A minibinder against an Actinomycetes Dps-family protein

The binder covered a largely helical surface of a DNA-binding ferritin-like protein (Dps family) from Actinomycetes, where aliphatic side chains and tryptophans lay among arginines, lysines and acidic residues. All structures here were computed, and every effect on binding was judged from the modelled interface rather than measured.

Target sequence: MSALIEKVVGDIGEKKRWQQYRARVRELPPGHRTAVEALERYLLRRGAITEGGVLVDLHEELVGTFEQAASRGTPIGEVVGADPVRFAEVLLGGYAAGEWIAGERQRLVAAFAAAQAQDGAAS

Starting binder, 66 residues: GVEEEVREAIRELREIIANWDDFQLFYLAALIFVEVRRLRFEGADEDEIYVTYRQAEEAAFVYENN

Folding the sequences together gives this model.
């Protein structure tokens, strides 16, 4: 637990960006703000990202998307489509390198490259 | 059942971390949910999951009081 505190306390550079992000969310029209807050809750509990800077990058993209929608009068349903979970996962997909499981994905890819080389050599 | 207990622990964690405007508290919450996800991937039992959430609550309290 103290290692987690040290990691969290040591990342001061994102504090200002996060405060600005929170202010941007508060300034959204009520419906758009509700949508962003629901997506925040999902993304947090999704348990994917371990890099503080990547977390802020993700959330900045999230709020920016809804700011653009609000400025253009785009209904929330048009922004997220029929499946808000899919929308959230697509958004998260742009940050896959910052996920805790990214190393396991690369290990799997590397294992299949090696296996395919072995298979091709045997034929 | 187990899903309800985890859901309650998550709710309690949110309440203890009173200010999402504080990046350090949000980041701590994010790291705990990652740790829980990793533990479940590794097959940890629910007692280990519960202890992880309790340790998160303690860490947040220490941070807020230091």
């Amino acid at each position: 637990m103290s290692a987690l505190i040290e990691k969290v306390v040591g990342d001061i550079g994102e504090k200002k960006r996060w405060q600005q992000y929170r202010a941007r969310v508060r300034e959204l029209p009520p419906g758009h703000r509700t949508a962003v807050e629901a997506l925040e809750r999902y993304l947090l509990r999704r348990g994917a990202i371990t890099e503080g800077g990547v977390l802020v990058d993700l959330h900045e993209e999230l709020v920016g998307t809804f700011e653009q929608a609000a400025s253009r009068g785009t209904p929330i349903g048009e922004v997220v489509g029929a499946d808000p979970v899919r929308f959230a996962e697509v958004l998260l997909g742009g940050y896959a390198a910052g996920e805790w499981i990214a190393g396991e994905r690369q290990r799997l890819v590397a294992a299949f490259a090696a296996a395919q080389a072995q298979d091709g050599a045997a034929s | 059942g187990v899903e309800e207990e985890v859901r309650e622990a998550i709710r309690e964690l949110r309440e203890i971390i009173a200010n999402w405007d504080d990046f350090q508290l949000f980041y701590l919450a994010a790291l705990i949910f990652v740790e829980v996800r990793r533990l479940r991937f590794e097959g940890a039992d629910e007692d280990e999951i519960y202890v992880t959430y309790r340790q998160a609550e303690e860490a947040a309290f220490v941070y807020e009081n230091n």

The binder had three helices and made most of its contacts through the second, which ran from the target's W18, past V8 and L44, to W100. Each set of mutations was made in the working design, meaning the best binder up to that point, and compared with it.

1. F23I and A30I, both in helix 2, made the modelled interaction much weaker. Binder F23 had rested against target E14, W18, G52 and V56, while A30 had only grazed L44 and L55. The variant could not be placed reliably, so the loss of the ring and possible crowding at position 30 could not be told apart.

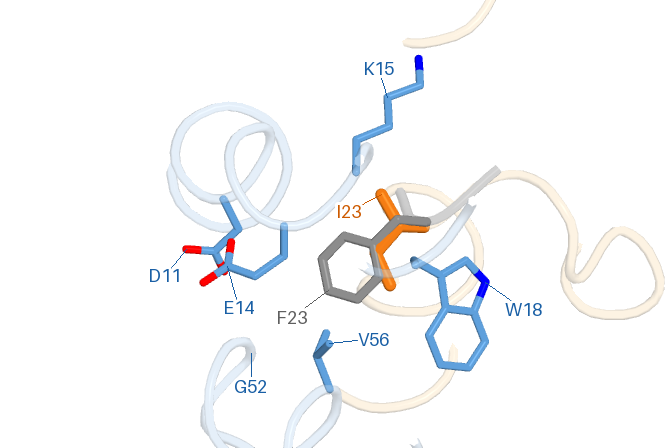
F23I, with the old side chain in gray, the new one in orange, and target residues including E14, W18, G52 and V56 in blue. Throughout, dashed lines are the polar contacts of just the one model drawn; a bond that most other predictions lack is treated as absent in the text.

2. With W20F and L28I, predicted affinity increased. Binder W20, in the loop before helix 2, had touched target L44 and made a backbone hydrogen bond to W18, whereas F20 had no lasting partner. I28 lay against target V8 as the leucine had, and binder Y27, E58 and A59 picked up target K7, M1 and L4, respectively. A closer fit to the target's N-terminal segment may explain the gain. Both mutations were kept.

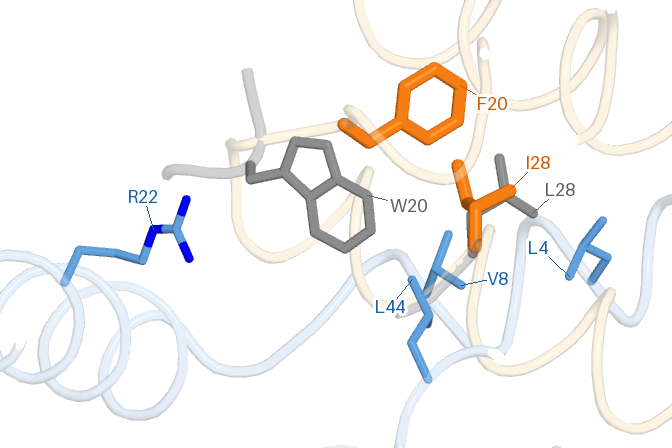
W20F and L28I, with target L4, V8, R22 and L44.

3. R11E, R38K and D45P together strengthened the modelled interaction. Binder K38 lay on target W100 as the arginine had, and positions 11 and 45 had no steady contact before or after. Salt bridges appeared from binder D22 to target R22 and from binder E57 to target R45. Removing a positive charge from helix 1 may have suited this arginine-rich surface, though no mutation was tested alone. All three entered the working design.

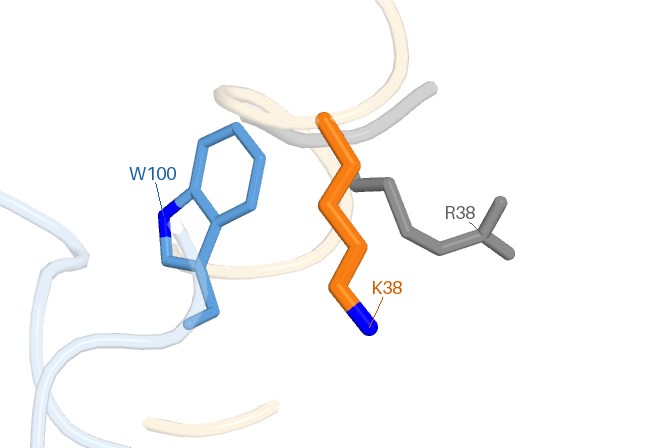
R38K beside target W100.

4. E12F, E57D and E64K sharply decreased predicted affinity. Binder E12 had touched target M1 and hydrogen-bonded to the backbone of S2. On helix 3, E57 had formed a salt bridge with target R45, and E64 with R41 and R45. None of the replacements held a contact. Aspartate was perhaps too short, and lysine put a like charge where the arginines had met an acid. The mutations were dropped.

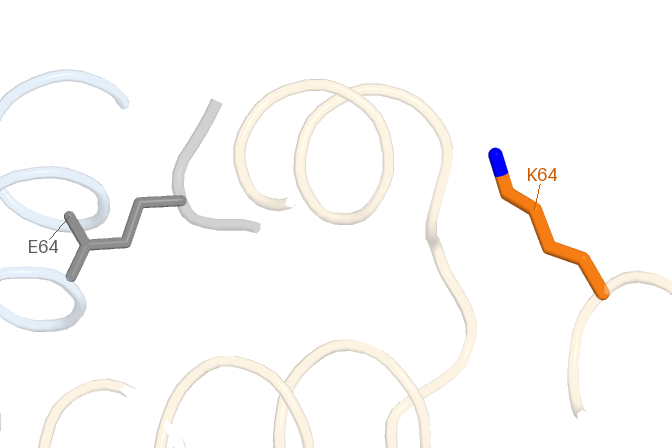
E64K, with the old binder laid onto the new pose and no target residue near enough to draw.

5. After Q24R and E57L, the modelled interaction was far weaker, and neither was kept. Binder Q24 had lain against target V8 and K15; the arginine still touched K15 but brought a positive charge next to it. Leucine at 57 could not maintain the salt bridge to target R45, and the binder shifted. Either electrostatic change could have contributed.

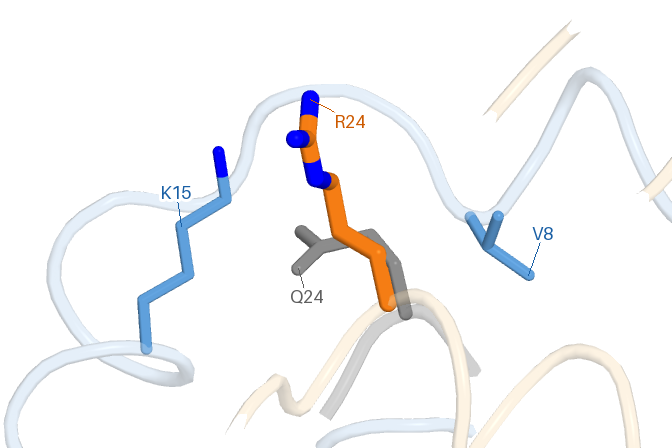
Q24R with target V8 and K15.

6. Combining F26V with E64R lowered predicted affinity, so the working design stood. The ring of binder F26 had reached target W18, E40, L44, L55 and H59, while the smaller valine reached only W18. R64 lost the glutamate's salt bridges to target R41 and R45, and the binder moved. Poorer packing and lost charge pairing were both plausible causes.

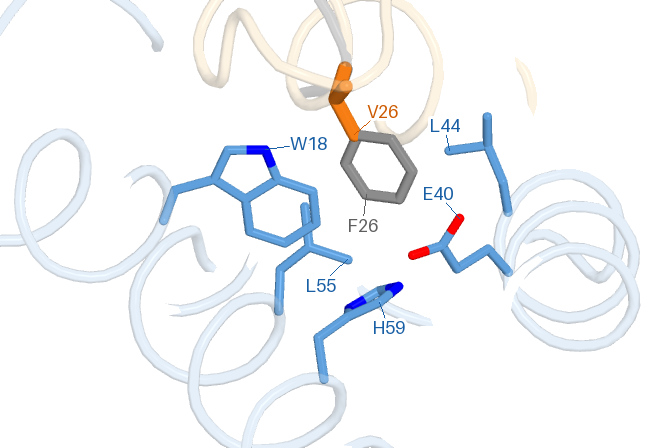
F26V among target W18, E40, L44, L55 and H59.

7. E5N alone, in helix 1, weakened the modelled interaction greatly and was discarded. Binder E5 had only brushed target S2 and L4, and the asparagine had no stable contact. Farther away, the salt bridges from binder D22 and E57 disappeared, and binder R14 came near the like charges of target R41 and R45. The local contacts did not explain so large an effect.

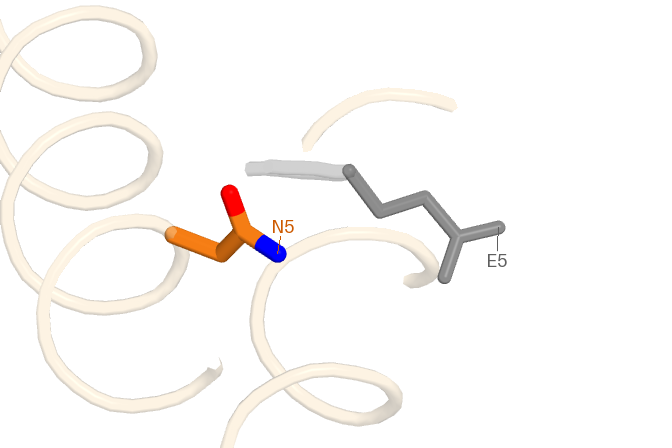
E5N, with the old binder overlaid on the new pose and no target residue within drawing range.

8. E12Y, F23L and F33Q brought a steep decrease in predicted affinity and were set aside. No dependable pose emerged. The mutations removed the glutamate at the target's N-terminus, the ring beside target W18 and V56, and the ring against target L44 and R45. Polar glutamine would probably cover that leucine poorly, but its share of the loss was unknown.

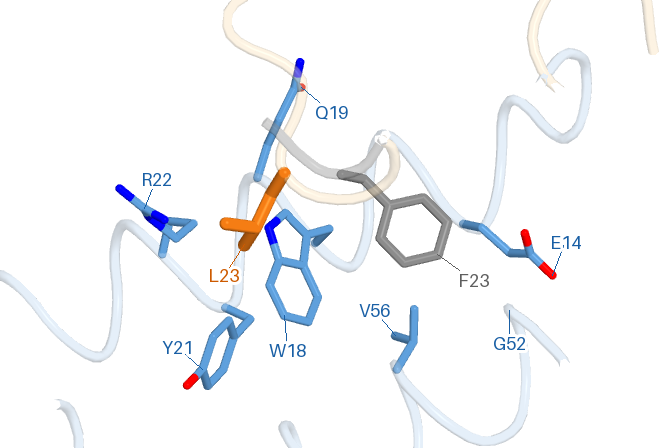
F23L laid onto the earlier design's pose, with target residues including E14, W18, G52 and V56.

9. The single mutation E64L made the modelled interaction weaker and was not retained. Leucine found no steady partner where the glutamate had paired with target R41 and R45, and the bridge from binder E57 to R45 went too. This suggested that the acid itself mattered, since a neutral replacement was enough to do harm.

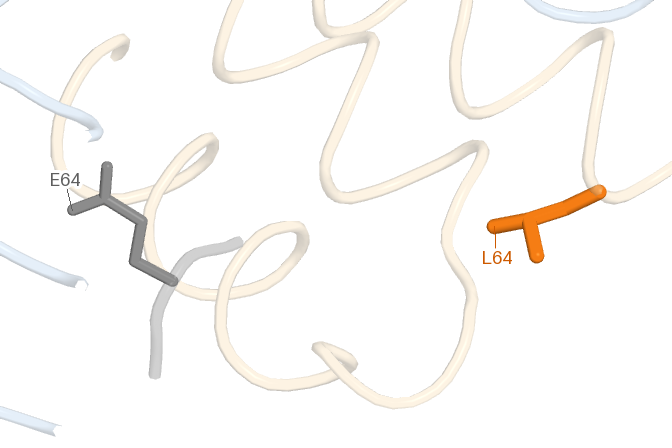
E64L, with the old binder placed on the new pose and no target residue close enough to show.

10. With E12Y, D22Y and L31D, predicted affinity fell far below that of the working design, which stayed unchanged. Binder E12 had contacted target M1 and S2, D22 had paired with target R22, and L31 had nestled among target L4, K7 and T50. Burying an aspartate in that leucine's place would likely be costly, although the variant's position was too uncertain to read new contacts.

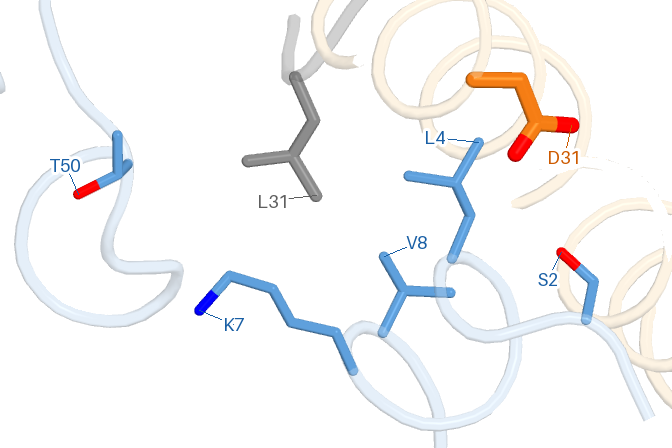
L31D laid onto the earlier design's pose, with target S2, L4, K7, V8 and T50.

11. E64V left the modelled interaction much weaker and was rejected. As with leucine, the salt bridges to target R41 and R45 vanished, and this time the binder shifted. Lost charge pairing fitted every replacement tried at 64. Valine's low preference for helices might account for its doing more harm than leucine.

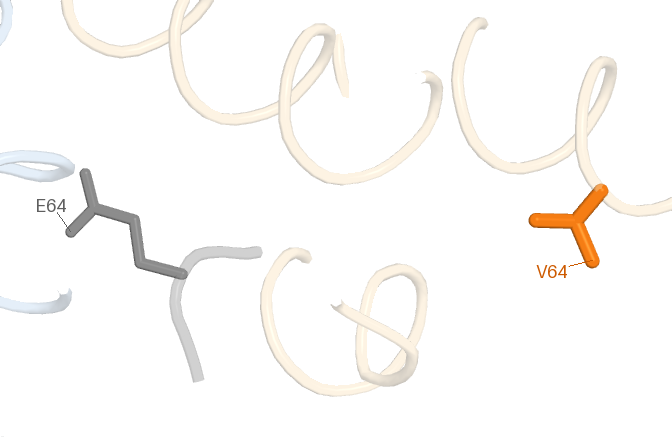
E64V, with the old binder superposed on the new pose and no target residue near enough to appear.

12. V34A produced a large increase in predicted affinity and was carried forward. The valine, in helix 2, had pressed against target G47, T50 and W100, which alanine only skimmed. Binder Y27 gained contact with target D11 and binder I28 with target L4, while some other contacts lapsed. A smaller side chain facing these target loop residues may have let the helix settle better, and alanine also favors helical structure.

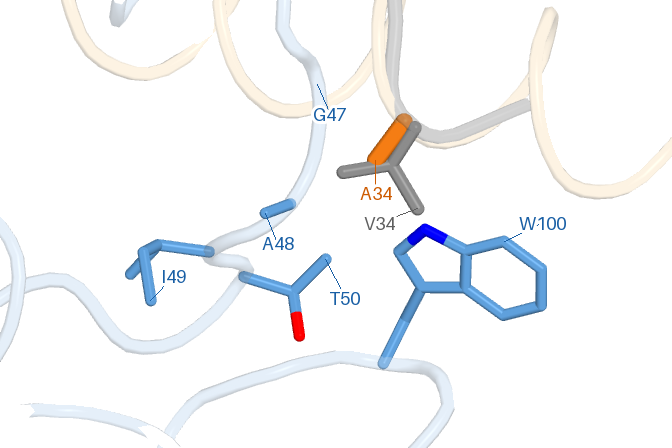
V34A with target G47, A48, I49, T50 and W100.

13. D21N, F33V and A60G weakened the modelled interaction severely, and none was adopted. Binder D21 had touched target K15, F33 had covered target L44 and R45, and A60 had lightly met the same pair. The variant had no trustworthy placement. Losing the ring could have been responsible, as could destabilizing the helices with valine and glycine.

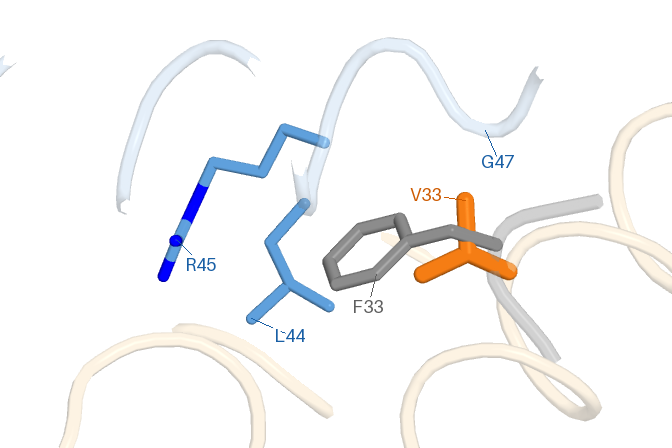
F33V laid onto the earlier design's pose, with target L44, R45 and G47.

14. I32L left predicted affinity about the same, so isoleucine stayed. The side chain traded target M1 for L4, and binder I16 took up contact with M1. Exchanging one hydrophobic neighbor for another at the target's N-terminus appeared to be an even swap.

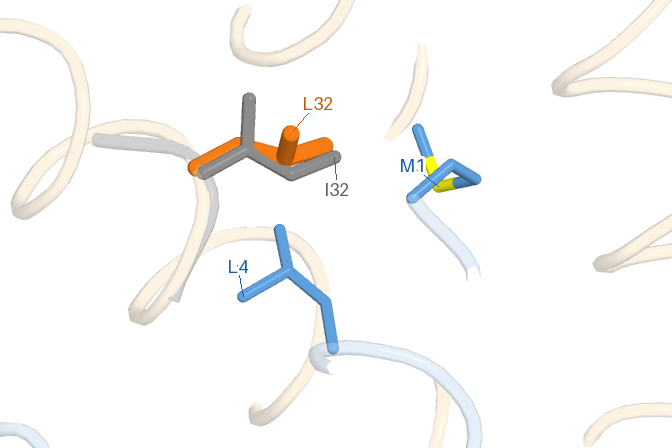
I32L with target M1 and L4.

15. D22W, A30M and A60F decreased predicted affinity by a wide margin and were abandoned. Tryptophan at 22 gave up the salt bridge to target R22 and made only glancing contact. Binder M30 reached beyond target L55 to L44 and I49, and binder F60 lay against target R41, L44 and R45. However, binder F20, F23 and Y27 lost target V9, G52 and D11, respectively, suggesting that the added bulk disturbed the existing fit.

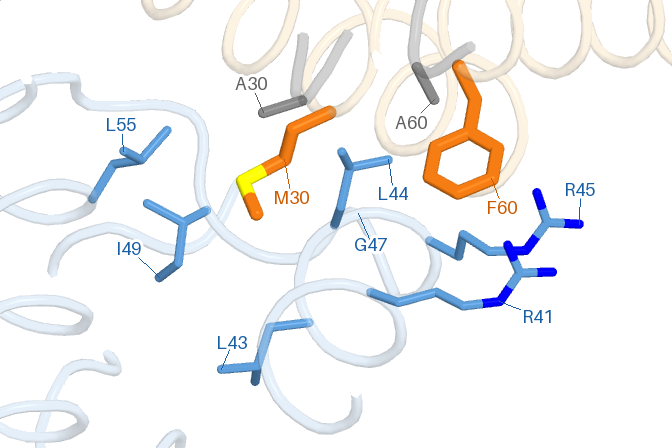
A30M and A60F, with target residues including R41, L44, R45, I49 and L55.

16. With D22A, the modelled interaction was essentially unchanged, and the working design kept its aspartate. Alanine still touched target R22 without the salt bridge, and binder N66 gained a hydrogen bond to that arginine. The bridge therefore seemed dispensable here, even though it had disappeared in several poorer designs.

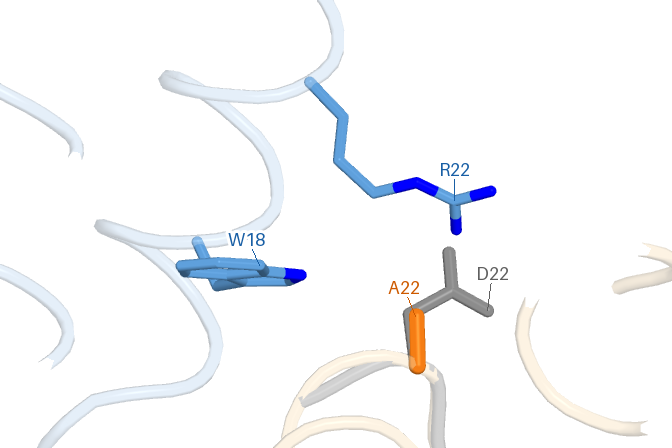
D22A with target W18 and R22.

17. L31F by itself caused a large drop in predicted affinity and was not kept. The ring retained target L4 and T50 but exchanged K7 for V8. Binder I16 lost target I5, and binder F20 left target V8 and V9 for W18 and L44. Phenylalanine was probably too bulky to preserve the packing along the target's N-terminal helix.

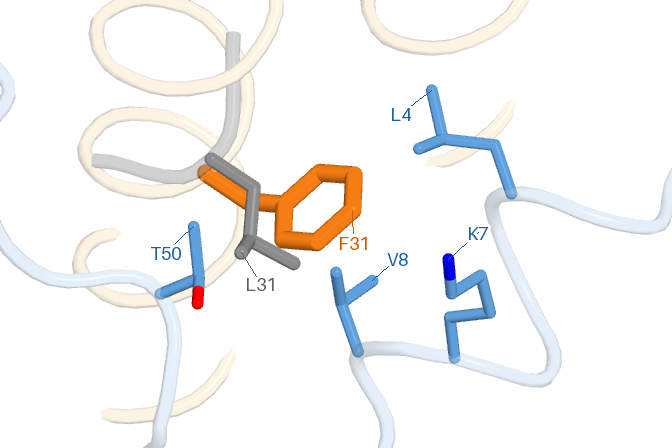
L31F among target L4, K7, V8 and T50.

18. F23L, A34L and F41H made the modelled interaction far weaker and were discarded. No reliable arrangement of the complex was found. The mutations removed the ring beside target W18, put bulk where trimming valine had helped, and made the side chain facing target W100, I101 and E104 more polar. Any of these could have hurt.

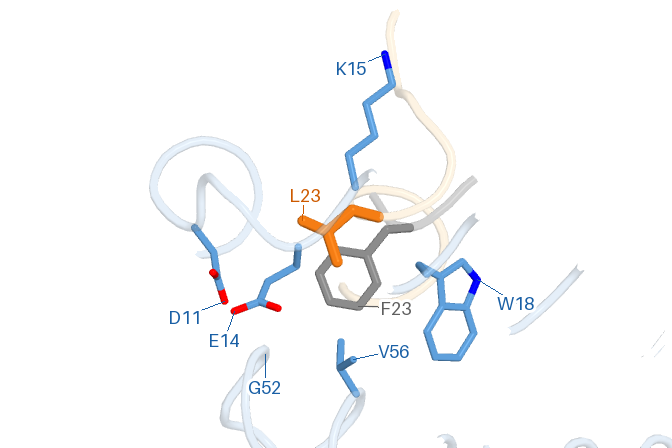
F23L laid onto the earlier design's pose, with target D11, E14, K15, W18, G52 and V56.

19. Pairing I32L with A56G made little difference to predicted affinity, and neither was taken up. Binder L32 again met target L4 in place of M1. Position 56, in helix 3, had no persistent target contact as alanine or glycine, consistent with a result resembling that of I32L alone.

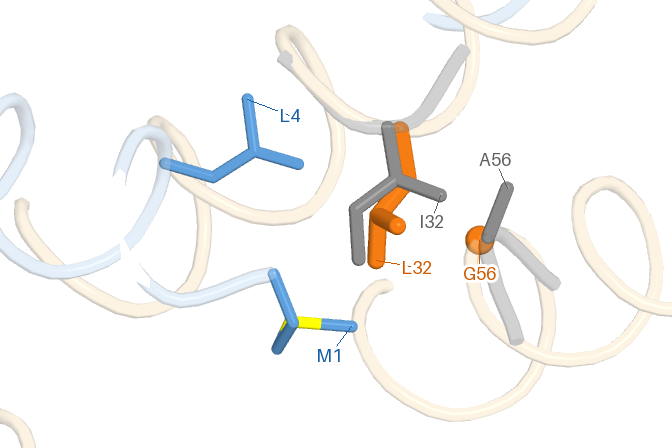
I32L and A56G, with target M1 and L4.

Design 12 was the best overall. It carried R11E, W20F, L28I, V34A, R38K and D45P, its predicted affinity was far above that of the starting binder, and its interface was modelled with confidence.

Final sequence: GVEEEVREAIEELREIIANFDDFQLFYIAALIFAEVRKLRFEGAPEDEIYVTYRQAEEAAFVYENN

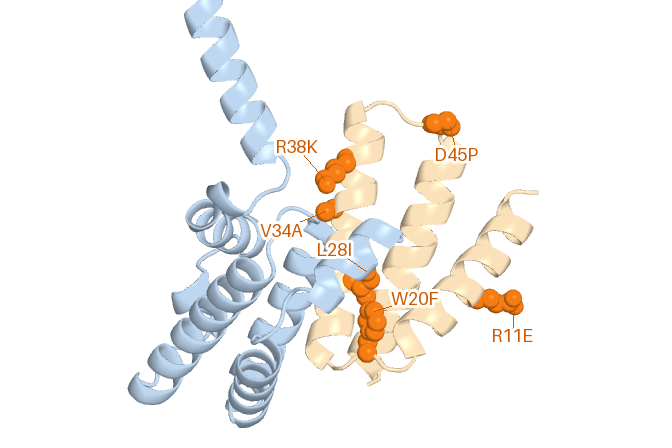
The final complex, with the target in pale blue, the binder in pale orange and the side chains that differ from the start as orange spheres.

The predictions favored a binder whose second helix presented a row of aromatic side chains: F23 against target W18 and V56, F26 against W18, L44 and H59, F33 against L44 and R45, and F41 against W100 and I101. Every design that replaced one of these fared worse, though always with other mutations present. Binder Y27, never varied, added packing and hydrogen bonds to the backbone of target T50 and G52. The target's N-terminal segment was covered by hydrophobic binder residues, including F20, I28, L31 and I32. Position 32 accepted leucine as well, while position 31 did much better with leucine than with phenylalanine. Position 34, opposite target G47 and T50, did best small, with alanine giving the clearest gain from a single mutation.

On helix 3, the predictions favored glutamate at 64 to pair with target R41 and R45 and, less certainly, glutamate at 57. The acid at binder position 22 was optional, whereas E5 was worth keeping for reasons its contacts did not reveal. The models argued against a hydrophobic residue at 64 and, from combined mutations only, against positive charge at 24 or 64, an acid at 31, and large side chains at 30, 34 and 60.